The target is a thioesterase from Actinomycetes.

Target sequence: MEWIDTDAAGIYHNSTVTRLVEATEAALVRERGLDGYFPVAPRVRFEADFEAPLFFGQEVTTTVAVTELGTSSMTFSFEVWGEAFEGAERVRAAKGRYVTVHLDRTGPGRPTSAPWPTDWVQRLRG

Starting minibinder sequence: HSSEEDLPNEATLRILLDPDEKRVVIFVTGKEDPYEELRGSKYAEVYRYVEEIFEELRRMKEAQ

Here is the predicted structure of the unmutated complex.
């Protein structure tokens, strides 16, 4: 194992992108007051184009937006950008979209999809 | 209205990919506040997700 070029090695791990997106989603839902969102809103679809690596020491900007709000689902878009670094201009490292579904876990048996709480819908639609 | 140009439901997280520096800035719907101490802010629950990023980065750096 060679440690010699660790700062020069690109980060290609798609879990890093997923974690950046999830952290950014967490900030969004907190600002909108969707308390208890993550335990009841599993991600059921995730699509990403990985377009460039990221690097240790690089600043990275992740943007997440709600693009569709269904009765029991929420669609997000995301972009992950590596900012200007070591003489290179900023570059988009990844883009994509994903869907979460609201699950009702209070009944007997398997959790089922359910409409989002109406106060959450109001907070998202203004 | 809910067009992408008018989407108020957007957040941005800016992070330095250095597990030893742990610099993070969060802004939601155009609000820009440096998030220098993850605990003790209204984004304290976001702290757990950000720490997972730094732990993953540390593991990657140590494995190389």
């Amino acid at each position: 194992m060679e440690w010699i070029d660790t700062d020069a090695a690109g980060i290609y791990h798609n879990s890093t992108v997923t974690r950046l997106v999830e952290a950014t989603e967490a900030a969004l839902v907190r600002e909108r007051g969707l308390d208890g969102y993550f335990p009841v809103a599993p991600r059921v679809r995730f699509e990403a184009d990985f377009e460039a690596p990221l690097f240790f020491g690089q600043e990275v900007t992740t943007t997440v937006a709600v693009t569709e709000l269904g009765t029991s689902s929420m669609t997000f878009s995301f972009e992950v950008w590596g900012e200007a670094f070591e003489g290179a201009e900023r570059v988009r490292a990844a883009k994509g979209r994903y869907v979460t579904v609201h699950l009702d876990r209070t009944g007997p048996g398997r959790p089922t999809s359910a409409p989002w709480p109406t106060d959450w819908v109001q907070r998202l639609r203004g | 209205h809910s067009s992408e140009e008018d989407l108020p439901n957007e957040a941005t997280l800016r992070i330095l990919l250095d597990p030893d520096e742990k610099r993070v800035v969060i802004f939601v719907t155009g609000k820009e506040d440096p998030y220098e101490e993850l605990r003790g802010s209204k984004y304290a629950e976001v702290y757990r997700y950000v720490e997972e990023i730094f732990e993953e980065l540390r593991r990657m750096k140590e494995a190389q």

All structures and binding effects described here are predicted by computation, and none is measured.

The first design carries E62T, and its predicted binding holds level with the starting design. Position 62 lies in the binder's second helix, where neither glutamate nor threonine keeps a steady contact with the target. The edit is not carried forward.

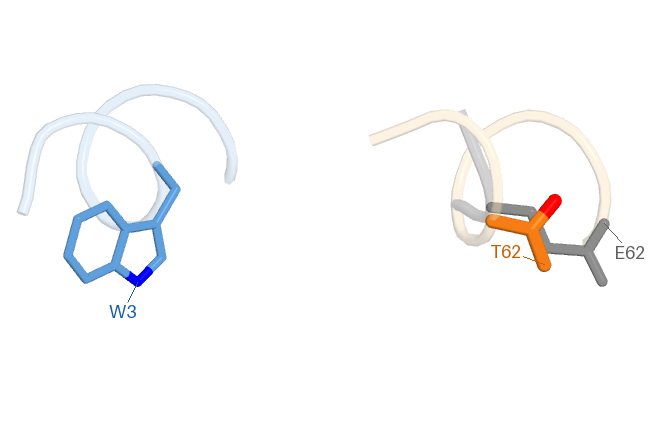
E62T is shown with target W3, with the old side chain in gray, the new one in orange and the target in blue. The close-ups each come from a single predicted structure, whose polar contacts are dashed; the description keeps to bonds found in a majority of the models.

For R14P, the result is a large predicted loss relative to the starting design. R14, in the binder's first strand, hydrogen-bonds to target T61, whereas the proline variant cannot be placed reliably on the target. Proline removes that side-chain bond and probably distorts a strand that pairs with the target's backbone on either side. Arginine stays.

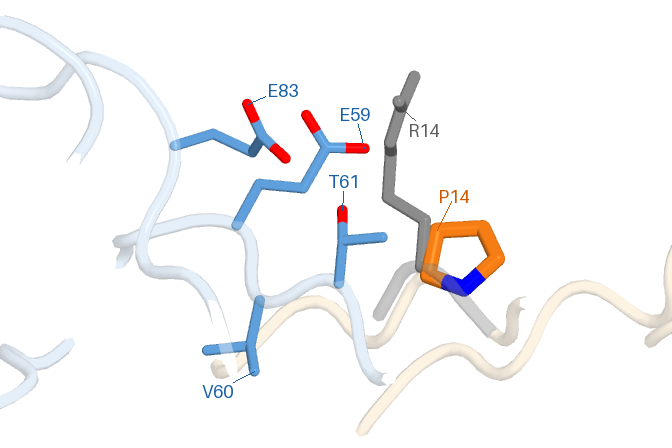
R14P is shown with target E59, V60, T61 and E83.

The computed effect of K42E is strongly unfavorable for binding. Binder loop residue K42 forms a salt bridge with target E31 and a backbone hydrogen bond to target R30. The variant has no dependable bound arrangement, plausibly because reversing the charge turns attraction to E31 into repulsion. The edit is dropped.

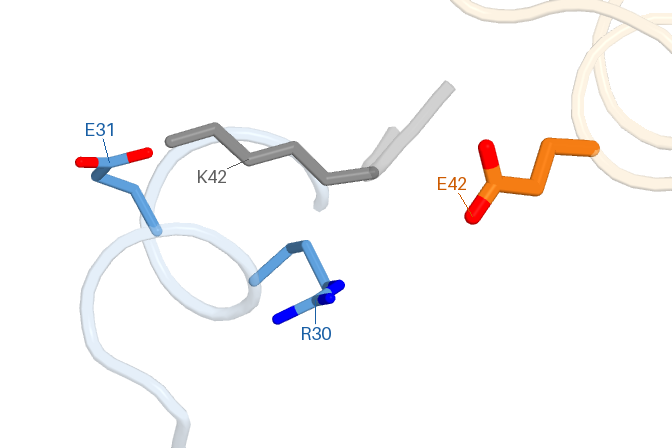
K42E is shown with target R30 and E31, with the variant laid onto the earlier design's pose.

The outcome of Y43K is a large loss of predicted binding. From the same binder loop, Y43 lies against target A27, R30 and E31 and hydrogen-bonds to E31. Lysine yields no reliable complex, which suggests that a charge complementary to E31 cannot replace the ring's broad contact with this target helix. Tyrosine stays.

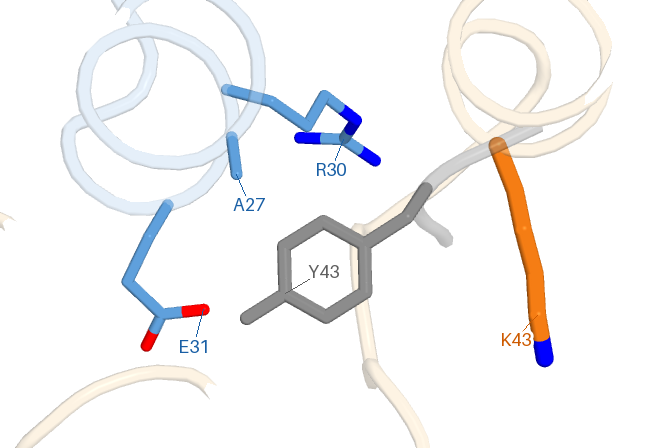
Y43K is shown with target A27, R30 and E31, with the variant laid onto the earlier design's pose.

Upon T29G, the complex is predicted to form more readily. Binder loop residue T29 hydrogen-bonds to target R32, while glycine makes no lasting target contact, so the contacts do not explain the gain. Glycine may allow a more comfortable loop conformation. This variant becomes the best design so far.

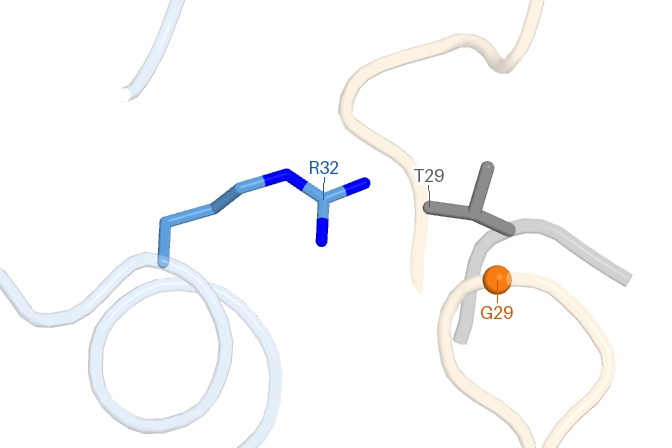
T29G is shown with target R32.

L17F seems to diminish predicted affinity sharply. In the binder's first strand, L17 rests against target L54 and V60 and makes backbone hydrogen bonds with target G57 and Q58. With phenylalanine, no convincing binding mode emerges. Both residues are hydrophobic, so the ring's size or shape is the likelier problem. The edit is dropped.

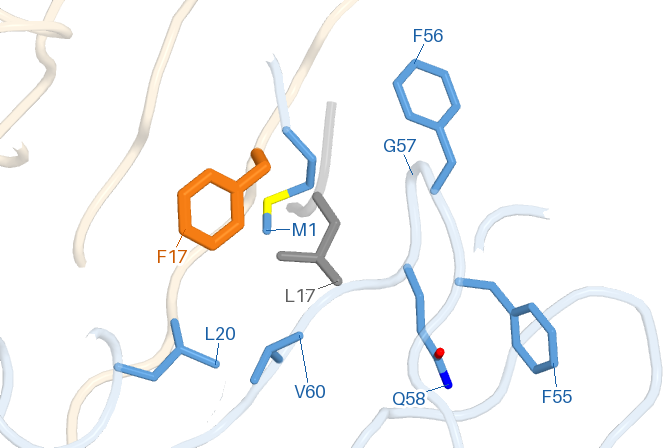
L17F is shown with target M1, L20, F55, F56, G57, Q58 and V60.

The next design carries I26L, and modelled binding improves. Both side chains touch target A27 from the binder's second strand. Elsewhere, binder E10, L13 and V28 lose contact with target T63, A23 and A27, respectively, so the contacts offer no clear reason for the gain. I26L joins T29G in the best design so far.

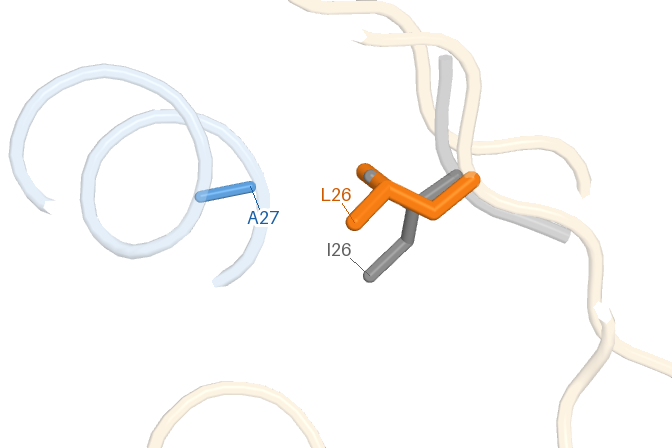
I26L is shown with target A27.

For L7Y, the predicted result is parity with the best design so far. Binder loop residue L7 only grazes target R32, and tyrosine merely brushes target L69, L124 and R125. Binder Y49 also gains contact with target F38. Position 7 appears too peripheral for the larger ring to matter, and leucine stays.

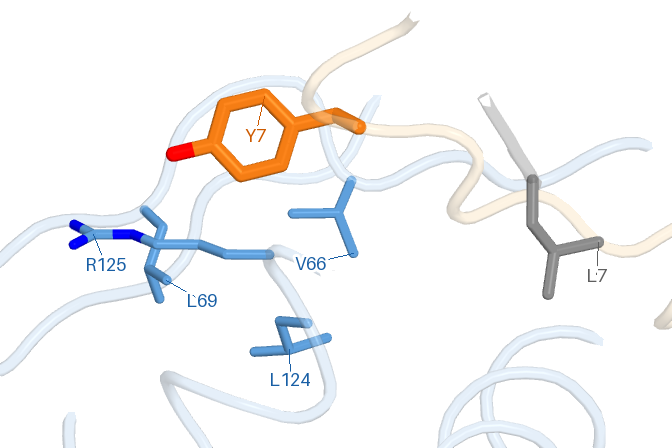
L7Y is shown with target V66, L69, L124 and R125, with the old binder laid onto the new pose.

The computed effect of E56V is neutral for binding. E56, in the binder's second helix, hydrogen-bonds to target S15 and T16 and lies against target R19, with which it forms a salt bridge. Valine keeps only the packing against R19, while binder L16 gains contact with target E59. The polar bonds may barely repay the cost of removing water from these groups. The edit is not kept.

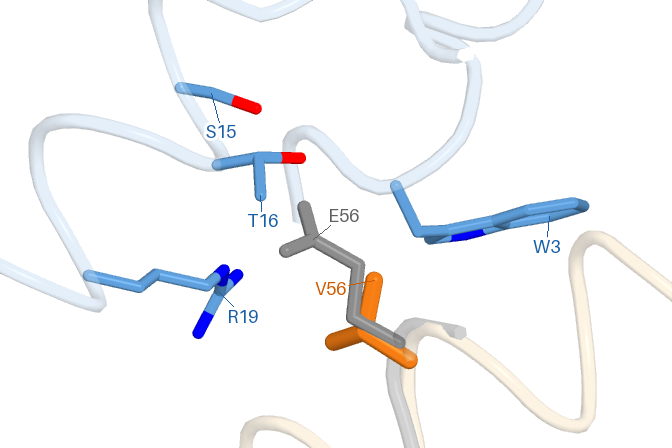
E56V is shown with target W3, S15, T16 and R19.

The outcome of L17K is a large loss of predicted binding. Lysine retains leucine's backbone bonds and its contacts with target L54 and V60, and also reaches target F55 and F56. Binder E10 gains contact with target T63, and target E59 touches binder L16 instead of R14. The added contacts probably cannot offset placing a charge in a hydrophobic patch. Leucine stays.

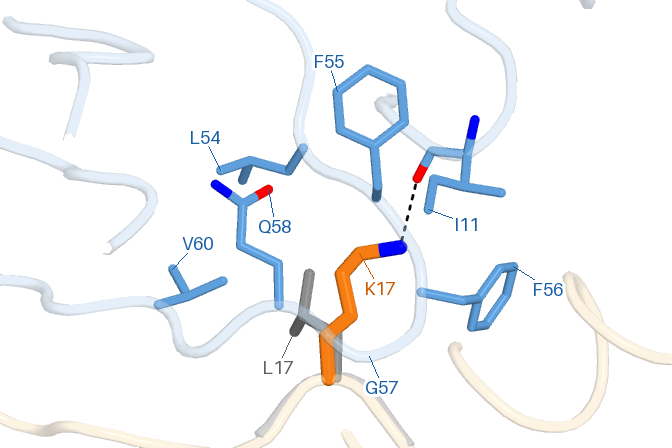
L17K is shown with target I11, L54, F55, F56, G57, Q58 and V60.

Upon A11W, the complex is expected to form less readily. A11, in the binder's first strand, touches target L28 and pairs with the backbone of target V64. Tryptophan keeps both interactions and extends to target A27, E31 and R32, while binder E10 gains contact with target T63. The bulky ring may crowd the space between the paired strands and the target helix. The edit is dropped.

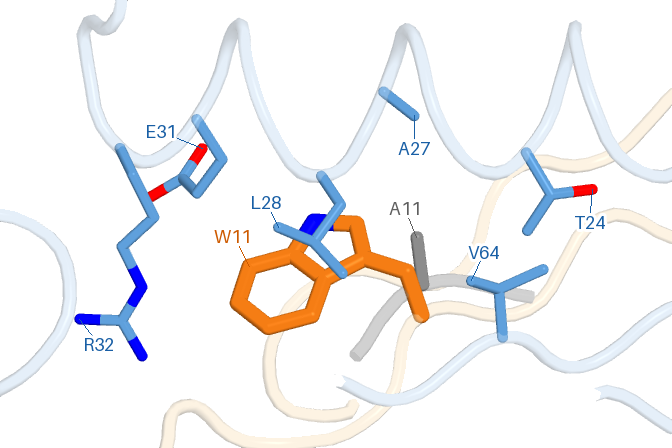
A11W is shown with target T24, A27, L28, E31, R32 and V64.

I15Y seems to diminish modelled affinity greatly. I15, also in the binder's first strand, shares backbone hydrogen bonding with target V60. Tyrosine preserves this and adds packing against target L20 and V60. Binder A11 and Y43 gain contact with target A27, and binder L13 with target A23, while binder R14 loses its packing against target E59. These changes do not readily explain the loss, though the polar hydroxyl may suit the nonpolar surroundings poorly. Isoleucine stays.

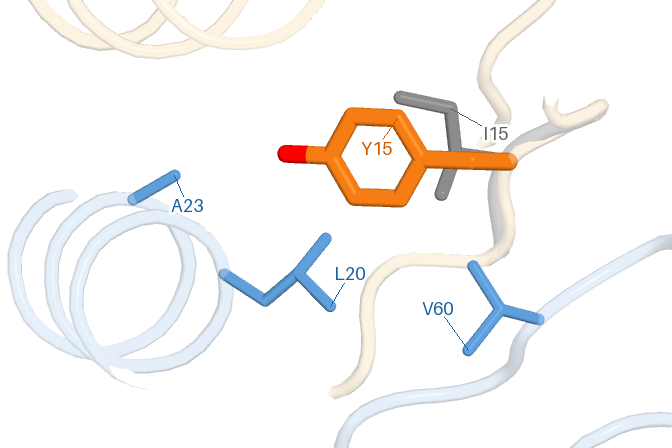
I15Y is shown with target L20, A23 and V60.

The next design carries E10N, and predicted binding holds. Asparagine touches target A65 from the binder's first strand just as glutamate does, and neighboring binder N9 gains packing against target R32. The negative charge appears dispensable, but the edit is not carried forward.

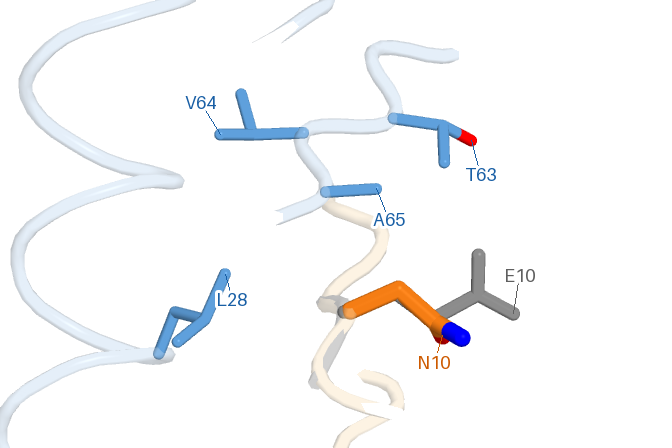
E10N is shown with target L28, T63, V64 and A65.

For E10A, the computed result is parity with the best design so far. Even alanine maintains the contact with target A65, and binder R23 gains a salt bridge with target E59. Together with E10N, this suggests that little depends on the length or polarity of the side chain at position 10. Glutamate stays.

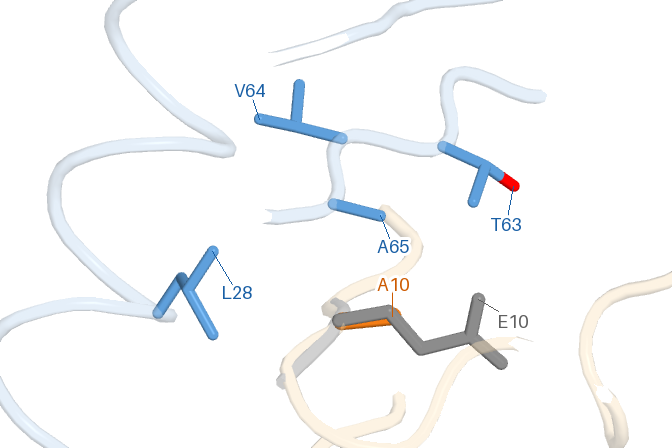
E10A is shown with target L28, T63, V64 and A65.

The predicted effect of Y49M is favorable for binding. From the binder's second helix, both residues lie against target E22, A23 and A26. Binder L16 gains contact with target E59, and binder Y43 with target A27. Flexible methionine may fit this alanine-rich helical face better than a rigid ring does. Y49M joins I26L/T29G in the best design so far.

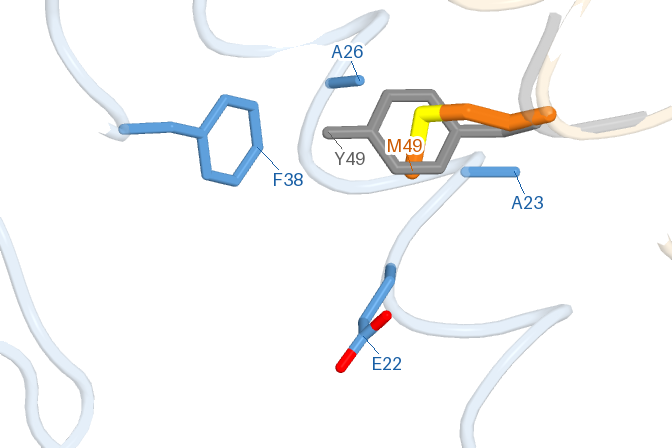
Y49M is shown with target E22, A23, A26 and F38.

The outcome of A11V is a loss of predicted binding. Valine keeps alanine's interactions with target L28 and V64 and also touches target T24 and A27. Binder E10 gains contact with target T63, but binder Y43 no longer rests against target E31. As with tryptophan, the added bulk seems to crowd a space better suited to alanine. The edit is dropped.

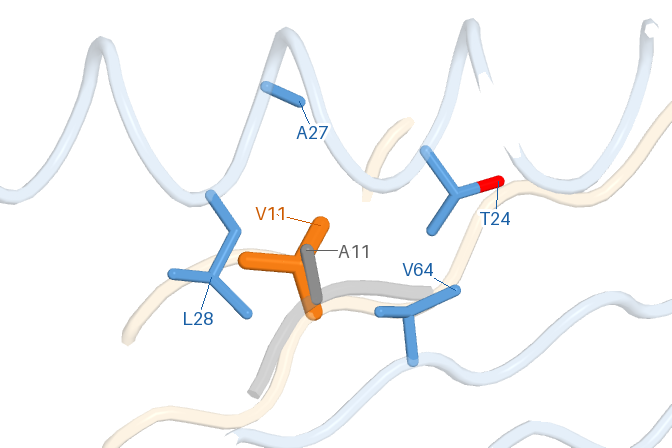
A11V is shown with target T24, A27, L28 and V64.

Upon L17Y, the complex is predicted to form far less readily. Tyrosine touches only target F56, giving up leucine's packing against L54 and V60 and its backbone bonds with G57 and Q58. Binder R14 loses target E59 and T61, and binder L16 loses target G57. New contacts from binder P8, E10 and A11 do not compensate. The ring appears to pry this end of the strand off the target, and leucine stays.

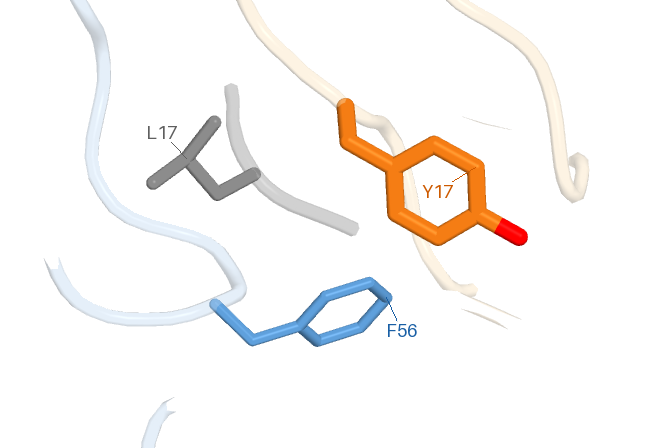
L17Y is shown with target F56, with the old binder laid onto the new pose.

D18N seems to leave predicted affinity intact. Neither residue at this binder loop position engages the target consistently, which may explain why removing the charge matters little. Binder L7 gains a backbone hydrogen bond to target R32 without evident benefit. The edit is not kept.

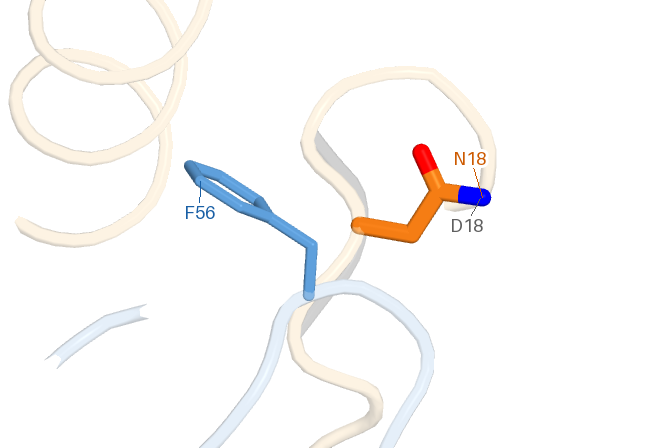
D18N is shown with target F56.

The best design overall is I26L/T29G/Y49M. It ranks far above the starting design in predicted binding, and its interface is modelled with confidence.

Final sequence: HSSEEDLPNEATLRILLDPDEKRVVLFVGGKEDPYEELRGSKYAEVYRMVEEIFEELRRMKEAQ

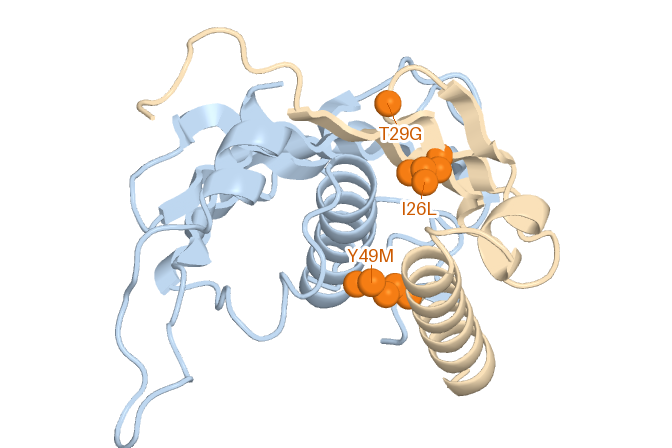
The whole final complex is shown with the target in pale blue, the binder in pale orange and the side chains that differ from the start as orange spheres.

For this target, the predictions favor a binder strand, residues 9 to 17, that pairs with the backbone of target G57 to V66. Along it, they favor small alanine at 11, arginine over proline at 14, isoleucine over tyrosine at 15, and leucine at 17 against target L54 and V60. Facing the target helix, they favor a positive charge at binder position 42 for target E31, tyrosine at 43, leucine at 26 and flexible methionine at 49, along with glycine in the loop at 29. Binder positions 7, 10, 18, 56 and 62 tolerate the edits tried without benefiting from them.

The predictions disfavor proline in the pairing strand, extra bulk at 11, aromatic rings or lysine at 17, a negative charge at 42 and lysine in place of the ring at 43. Several losing edits add contacts, so the designs that fare best appear to be those whose side chains match the local space and polarity of the target, even when they touch less of it.